# Fitting a nanobody to the acidic surface of a DUF1415 protein

The site on this DUF1415 domain-containing protein from Gammaproteobacteria posed a mixed chemical problem. Aspartates and glutamates lay among hydrophobic side chains and accessible backbone groups, so a binder had to cover nonpolar surface while replacing the hydrogen bonds that polar groups made with water.

Target sequence: MHSHQIIIQQTQYWLEHIIIGLNFCPFAKHEFQHQTIRYAVDNNTDLEATLMVLTKELEYLDHHPCTQQKSNDLNYTGTQTTLIIFTQAFSDFDAFLDLIELANHLIDDLGYSATYQLAHFHPQYCFDGVTADDASNYTNRSPYPILHLLREDGMQLAIERHPNTSQIPDANIALARKLGAVKIQKIIDKGMKIK

Starting nanobody: QVQLVESGGGLVQAGGSLTLSCVASGRTASRLNMGWFRQAPGKEREFVAAINRIYGYTNYADSVKGRFTISRDDAKNTVYLQMNSLKPEETAVYYCAATRNLNSRVSGRLFYYWGQGTQVTVSS

Here is the predicted structure of the unmutated complex.
Amino acid sequence: MHSHQIIIQQTQYWLEHIIIGLNFCPFAKHEFQHQTIRYAVDNNTDLEATLMVLTKELEYLDHHPCTQQKSNDLNYTGTQTTLIIFTQAFSDFDAFLDLIELANHLIDDLGYSATYQLAHFHPQYCFDGVTADDASNYTNRSPYPILHLLREDGMQLAIERHPNTSQIPDANIALARKLGAVKIQKIIDKGMKIK
Amino acid sequence: QVQLVESGGGLVQAGGSLTLSCVASGRTASRLNMGWFRQAPGKEREFVAAINRIYGYTNYADSVKGRFTISRDDAKNTVYLQMNSLKPEETAVYYCAATRNLNSRVSGRLFYYWGQGTQVTVSS
């Protein structure tokens, strides 16, 4: 097992060169540049322990609001978003989908359903209506299974910065298919050589 | 809890148009990403279209792209599916579905709320 710092660096490579670099999520660049992304590495193999980590990470966000310093537009304090990175569990995509369902119920049970939203990424991500080898799956394929915790109010600010958002999924699908699965996977593999 | 109510189904001739509506109600309904699925007799339910509440992302099944348009009225928590150039093979029960998952493209397993469905019949 690699150290948490190595796992974070591998994830940051994917985020920088695929998510941001191929513009699959144009909103990610701001948080990456301002260092307001929290990376939580989860080595648990037990679902109950994983849900405890999710609870702690939601509480962390609740206590660390992201604020821009008034006199300096380049500086932020706190955490805008969290990536929970699973190193040991959920390599099976169906098991990961089960986790996502439980995570959404947990967010409801904790009273956070109007505050936080989930996004998710997985090495074997497969969308409905496409085969597993379709390159368009790569908009959501990551080096590790990842739950992405986002603040509802922060997403409003991201929309204001990017006026042309409705076309993004079609553009992403087209770009991924143009590049092809082999090329995109090579970028992921290059990041995973970080040791 | 969340309730989804579809309307606008009916009988239409091939090449015609219909607009489906889905109203979401409940405590967190304004926070849901919404979509449409359909199921023809004897077939598995299939994805049609989805719209992300926050980013406005739209996504379509390849079979309907260019003919169907999904849109949202946030003030009414209502999603519309404009269906143009309808084909007889698009005869199905159309279901509104909703999820809190942010991804604009998600597995149907991750849509947790479902309406009762509305019948669309396209005659030749």

All structures and binding effects described here came from computation, not experiment. Residues were numbered sequentially along each chain, without an antibody numbering scheme. Each design was built on, and compared with, the best one so far, termed the current lead.

## I54->F and Y113->H

The first design combined I54->F in CDR2 with Y113->H in CDR3. I54 had rested against target M155 and I159, while Y113 had no consistent partner. According to the model, the pair likely had no effect on binding, and it was not kept. F54 lay against target E152 and I159, and H113 remained free, suggesting an even exchange of packing.

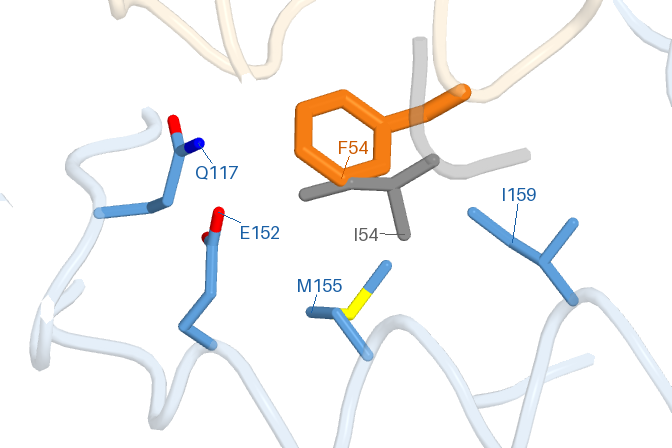
I54->F near target Q117, E152, M155 and I159, with the old side chain gray, the new one orange and target residues blue. The close-ups each come from a single predicted structure, whose polar contacts are dashed; the description keeps to bonds found in a majority of the models.

## R109->K

R109->K replaced a CDR3 arginine that formed salt bridges with target D94 and D98 and leaned on L97. Judged against the current lead, it conferred no predicted change in binding and was set aside. Lysine retained the D94 and L97 contacts, and binder S107 met target Y125, so the D98 bridge appeared dispensable.

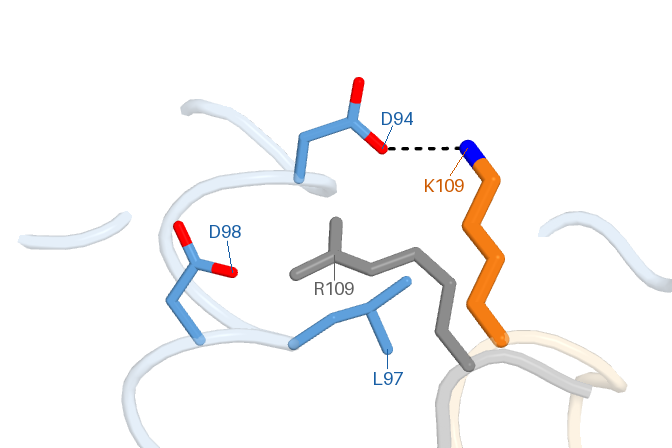
R109->K beside target D94, L97 and D98.

## G108->H

G108->H added a side chain where the CDR3 backbone hydrogen-bonded to target D128. With this swap, the nanobody was predicted to bind as before, and glycine stayed. The backbone bond survived. Binder N103 lost its bonds to target H120 while binder N101 gained one, possibly compensating.

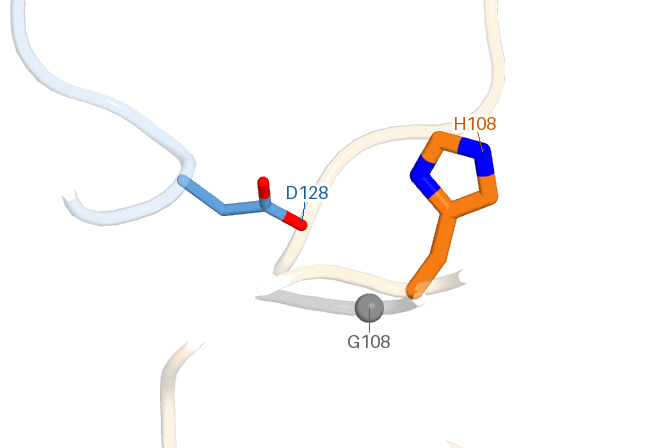
G108->H beside target D128.

## G108->L

G108->L put a hydrophobic residue at the same backbone contact with target D128. The variant probably bound as strongly, by the model's estimate, and was not retained. The bond again persisted, as suited an interaction that needed no particular side chain.

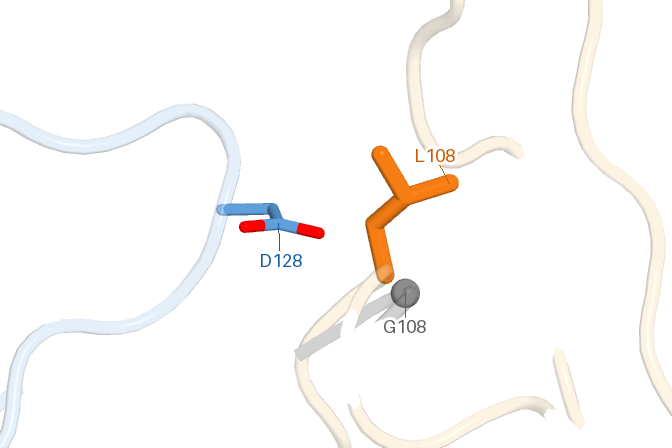
G108->L beside target D128.

## S107->T and R109->H

In CDR3, S107->T changed a residue that grazed target L97 and D128, while R109->H removed the arginine bridging D94 and D98. The model indicated little likely effect on binding, so the lead stood. T107 settled against target F127 and D128, and H109 touched L97 without salt bridges. Either the new packing offset their loss, or the bridges had contributed little.

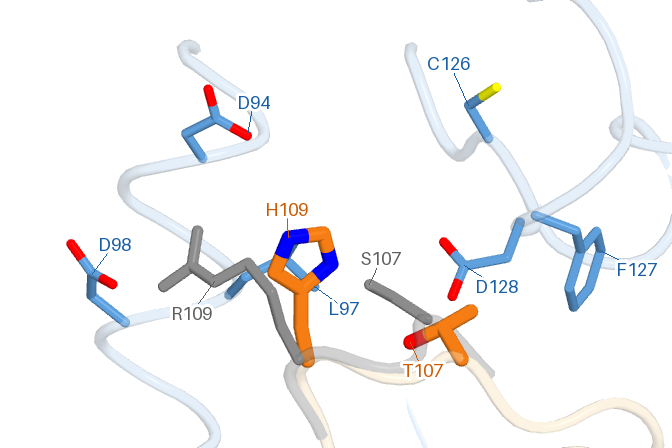
S107->T and R109->H near target D94, L97, D98, F127 and D128.

## R53->G and N103->R

R53->G removed a CDR2 salt bridge to target E152. N103->R replaced a CDR3 residue that touched target A119 and hydrogen-bonded to both the backbone and side chain of H120. Relative to the current lead, the pair conferred greatly diminished predicted binding and was discarded. No reliable complex emerged. Arginine may have been too long for the asparagine's niche, but the lost bridge or glycine's flexibility could also have been responsible.

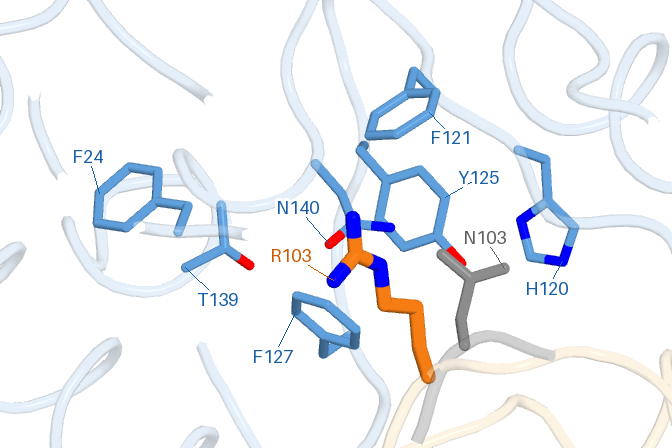
N103->R among target F24, H120, Y125, F127 and N140.

## N103->F and R109->M

N103->F removed the amide that bonded to target H120, and R109->M removed the charge facing target D94 and D98. With both in place, the nanobody was predicted to bind far more loosely, and neither was kept. The model could not place it with confidence. Since other swaps at position 109 had been tolerated, suspicion fell on the bulky, nonpolar F103, although it was never tested alone.

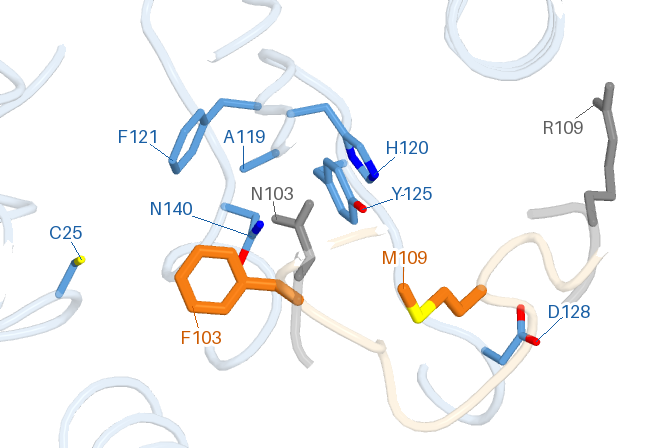
The N103->F, R109->M variant laid onto the earlier design's pose, near target A119, H120, Y125 and D128.

## N101->M

N101->M replaced a CDR3 asparagine that hydrogen-bonded to target N104 and touched H120. In the calculations, the variant probably bound about as strongly, leaving the lead unchanged. Methionine nestled against target I100, L118, A119 and H120, so nonpolar contact plausibly made up for the lost hydrogen bond.

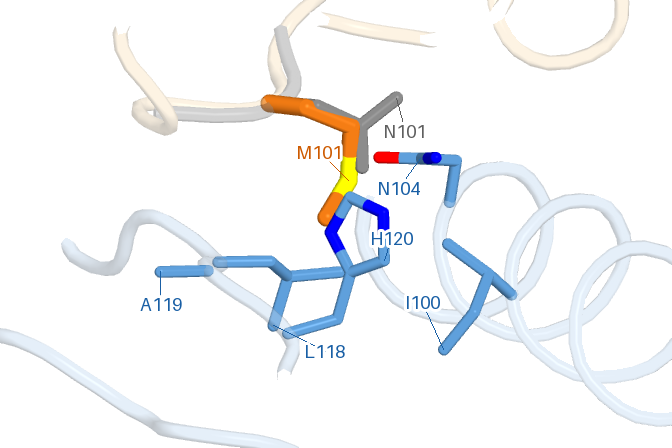
N101->M among target I100, N104, L118, A119 and H120.

## N52->T and Y112->N

N52->T altered a CDR2 residue without a steady partner. Y112->N removed a CDR3 ring that lay against target E101 and N104 and bonded to the E101 backbone. From what the model said, the pair likely enhanced binding, and this design became the current lead.

T52 made no lasting contact, and N112 only brushed target N104 and D108. Elsewhere, binder R109 gained a salt bridge to target E101, binder R105 a hydrogen bond to T139, and binder Y55 contact with T165. Removing the ring may have freed E101 for the arginine, but neither swap could be credited separately.

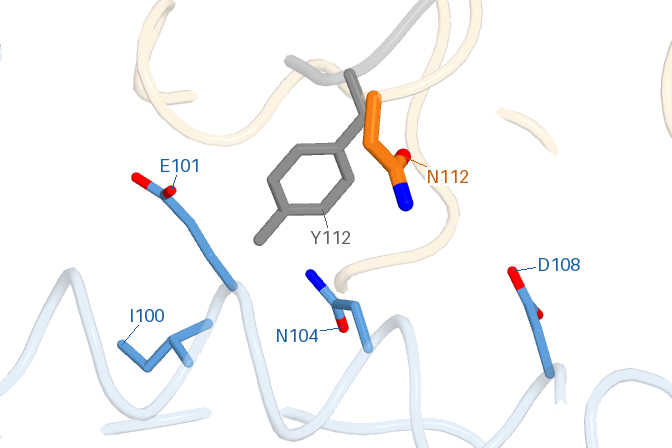
Y112->N near target I100, E101, N104 and D108.

## R105->Y

R105->Y replaced a CDR3 arginine that lay along target F127 and I173 and hydrogen-bonded to T139 and the S136 backbone. Against the current lead, it conferred much weaker predicted binding and was rejected. Tyrosine merely skimmed target F127 and D128, and binder G108 lost its backbone bond, although some contacts formed elsewhere. A rigid ring apparently could not reproduce arginine's long reach and hydrogen-bonding tip.

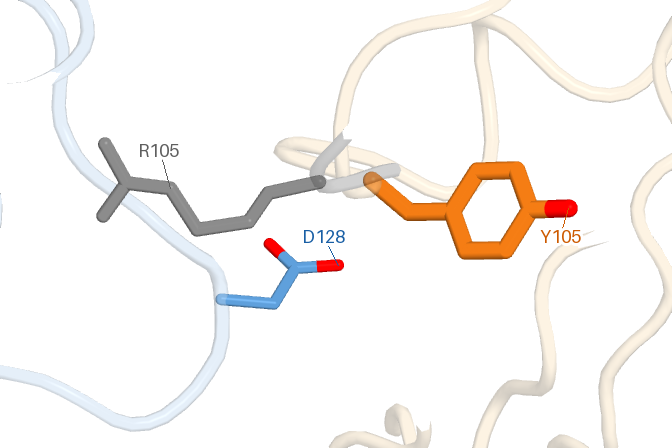
R105->Y near target D128, with the old binder laid onto the new pose.

## A29->S

A29->S added a hydroxyl to a CDR1 residue with no stable target contact. The resulting nanobody was expected to bind as before, and alanine was retained. Serine found no partner either, which probably explained the indifference.

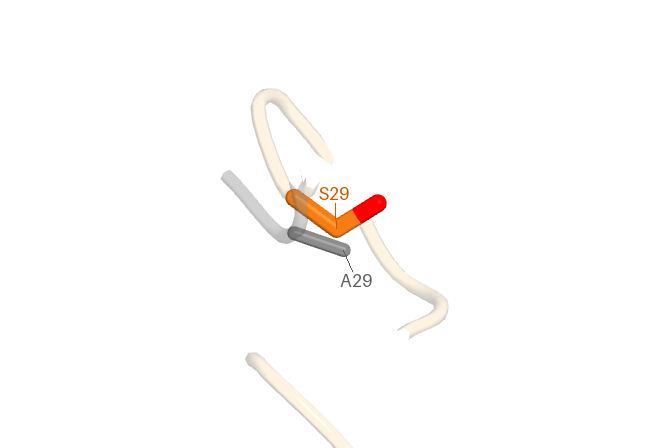
A29->S, with no target residue near enough to draw.

## R27->Y

R27->Y replaced a CDR1 arginine that only brushed target G111, S113 and A114. The variant probably bound more strongly, according to the prediction, and became the current lead. Tyrosine hydrogen-bonded to target Q117 and the S113 backbone, while binder R100 gained bonds to Q117 and the target N104 backbone. The ring seemed to hold its hydroxyl where these uncharged polar groups could use it.

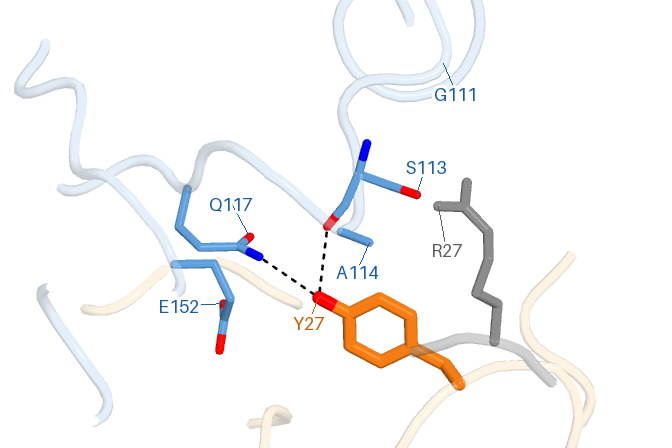
R27->Y near target G111, S113, A114, Q117 and E152.

## Y57->F and N101->K

Y57->F removed the hydroxyl from a CDR2 tyrosine that now touched target P169 and hydrogen-bonded to D170. N101->K replaced the amide bonded to target N104. The model indicated that together they likely diminished binding sharply, and both were dropped. F57 kept only the P169 contact, while K101 touched N104 and formed a salt bridge with target D108. The nanobody shifted, and its Y27 lost its hydrogen bonds. The new bridge may have pulled it out of register, though the swaps were not separated.

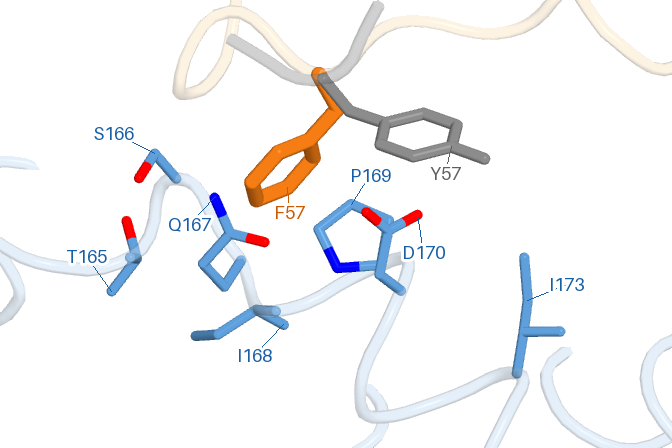
Y57->F near target T165, S166, P169 and D170.

## Y57->N and S104->I

Y57->N removed the ring lying against target P169 and D170, while S104->I enlarged a CDR3 residue that scarcely reached P169. Compared with the current lead, the pair conferred diminished predicted binding and was not kept. N57 touched target P169 and bonded to the S166 backbone, and I104 found no steady partner. Losing the D170 contact or leaving isoleucine unpartnered might have explained the decline.

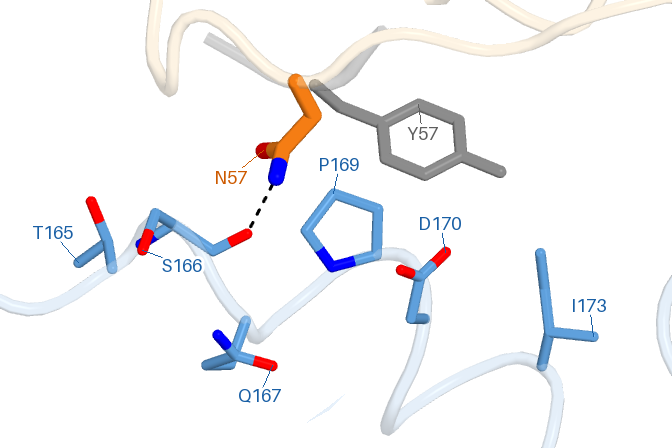
Y57->N near target S166, P169 and D170.

## N101->S

N101->S shortened the CDR3 side chain bonded to target N104. Once it was introduced, the nanobody was predicted to bind more loosely, so asparagine stayed. Serine preserved that bond, but binder N103 lost contact with target A119, and binder S107 its bond to D128. Given the earlier tolerance of methionine, serine was perhaps too small to support the loop.

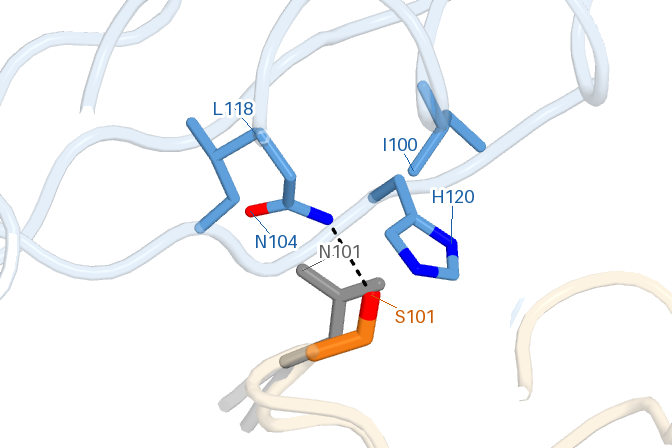
N101->S among target I100, N104, L118 and H120.

## Y27->N

Y27->N put a shorter polar residue where the CDR1 tyrosine bonded to target S113 and Q117. By the model's estimate, the variant probably bound less strongly, and tyrosine was kept. Asparagine made no lasting contact, and binder R100 lost its bonds to target N104 and Q117. Polarity without sufficient reach appeared inadequate.

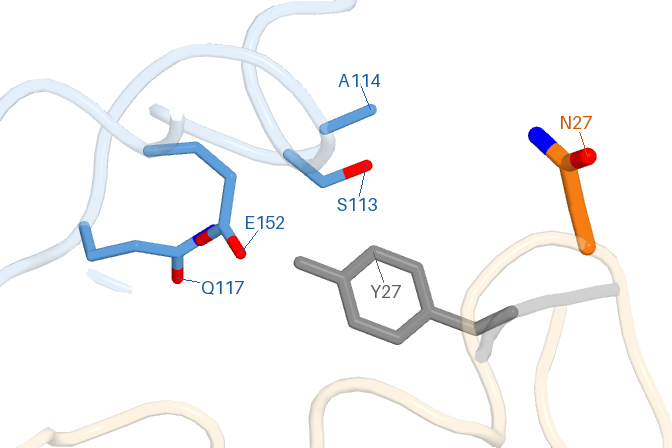
Y27->N near target S113, A114, Q117 and E152.

## What the predictions favored

The best design carried R27->Y, N52->T and Y112->N. Its interface was modelled with confidence, and its predicted binding was far better than that of the starting nanobody.

Final sequence: QVQLVESGGGLVQAGGSLTLSCVASGYTASRLNMGWFRQAPGKEREFVAAITRIYGYTNYADSVKGRFTISRDDAKNTVYLQMNSLKPEETAVYYCAATRNLNSRVSGRLFNYWGQGTQVTVSS

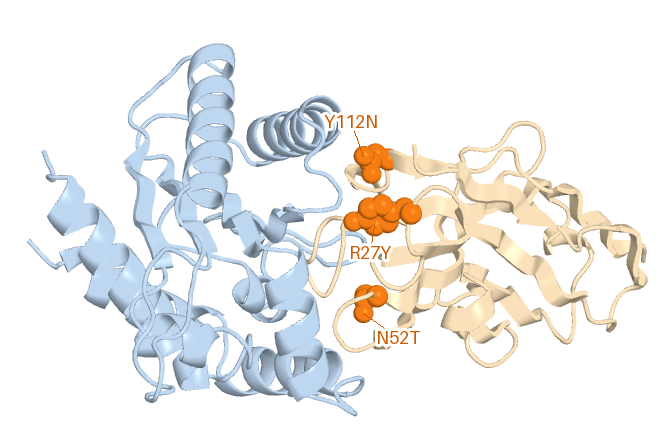
The final complex, with the target pale blue, the binder pale orange and the side chains changed from the start as orange spheres.

The predictions favored a CDR3 that matched the target's backbone as well as its side chains. Binder L102 paired with the backbone of target L118, the compact amide of N103 bonded to target H120, and R105 reached target S136 and T139. Binder R31, R53, R100 and R109 met acidic residues, while I54, Y55 and L110 covered hydrophobic patches, though most of these were not tested individually. Tyrosine was preferred at binder position 27 and, less certainly, at 57. Position 101 accepted asparagine or methionine, and positions 29, 108 and 109 tolerated some variety.

The predictions argued against tyrosine at 105, serine at 101, asparagine at 27 and, on evidence from paired swaps only, bulky residues at 103. Despite the site's acidity, side-chain length and well-placed hydrogen bonds appeared to matter more than added positive charge.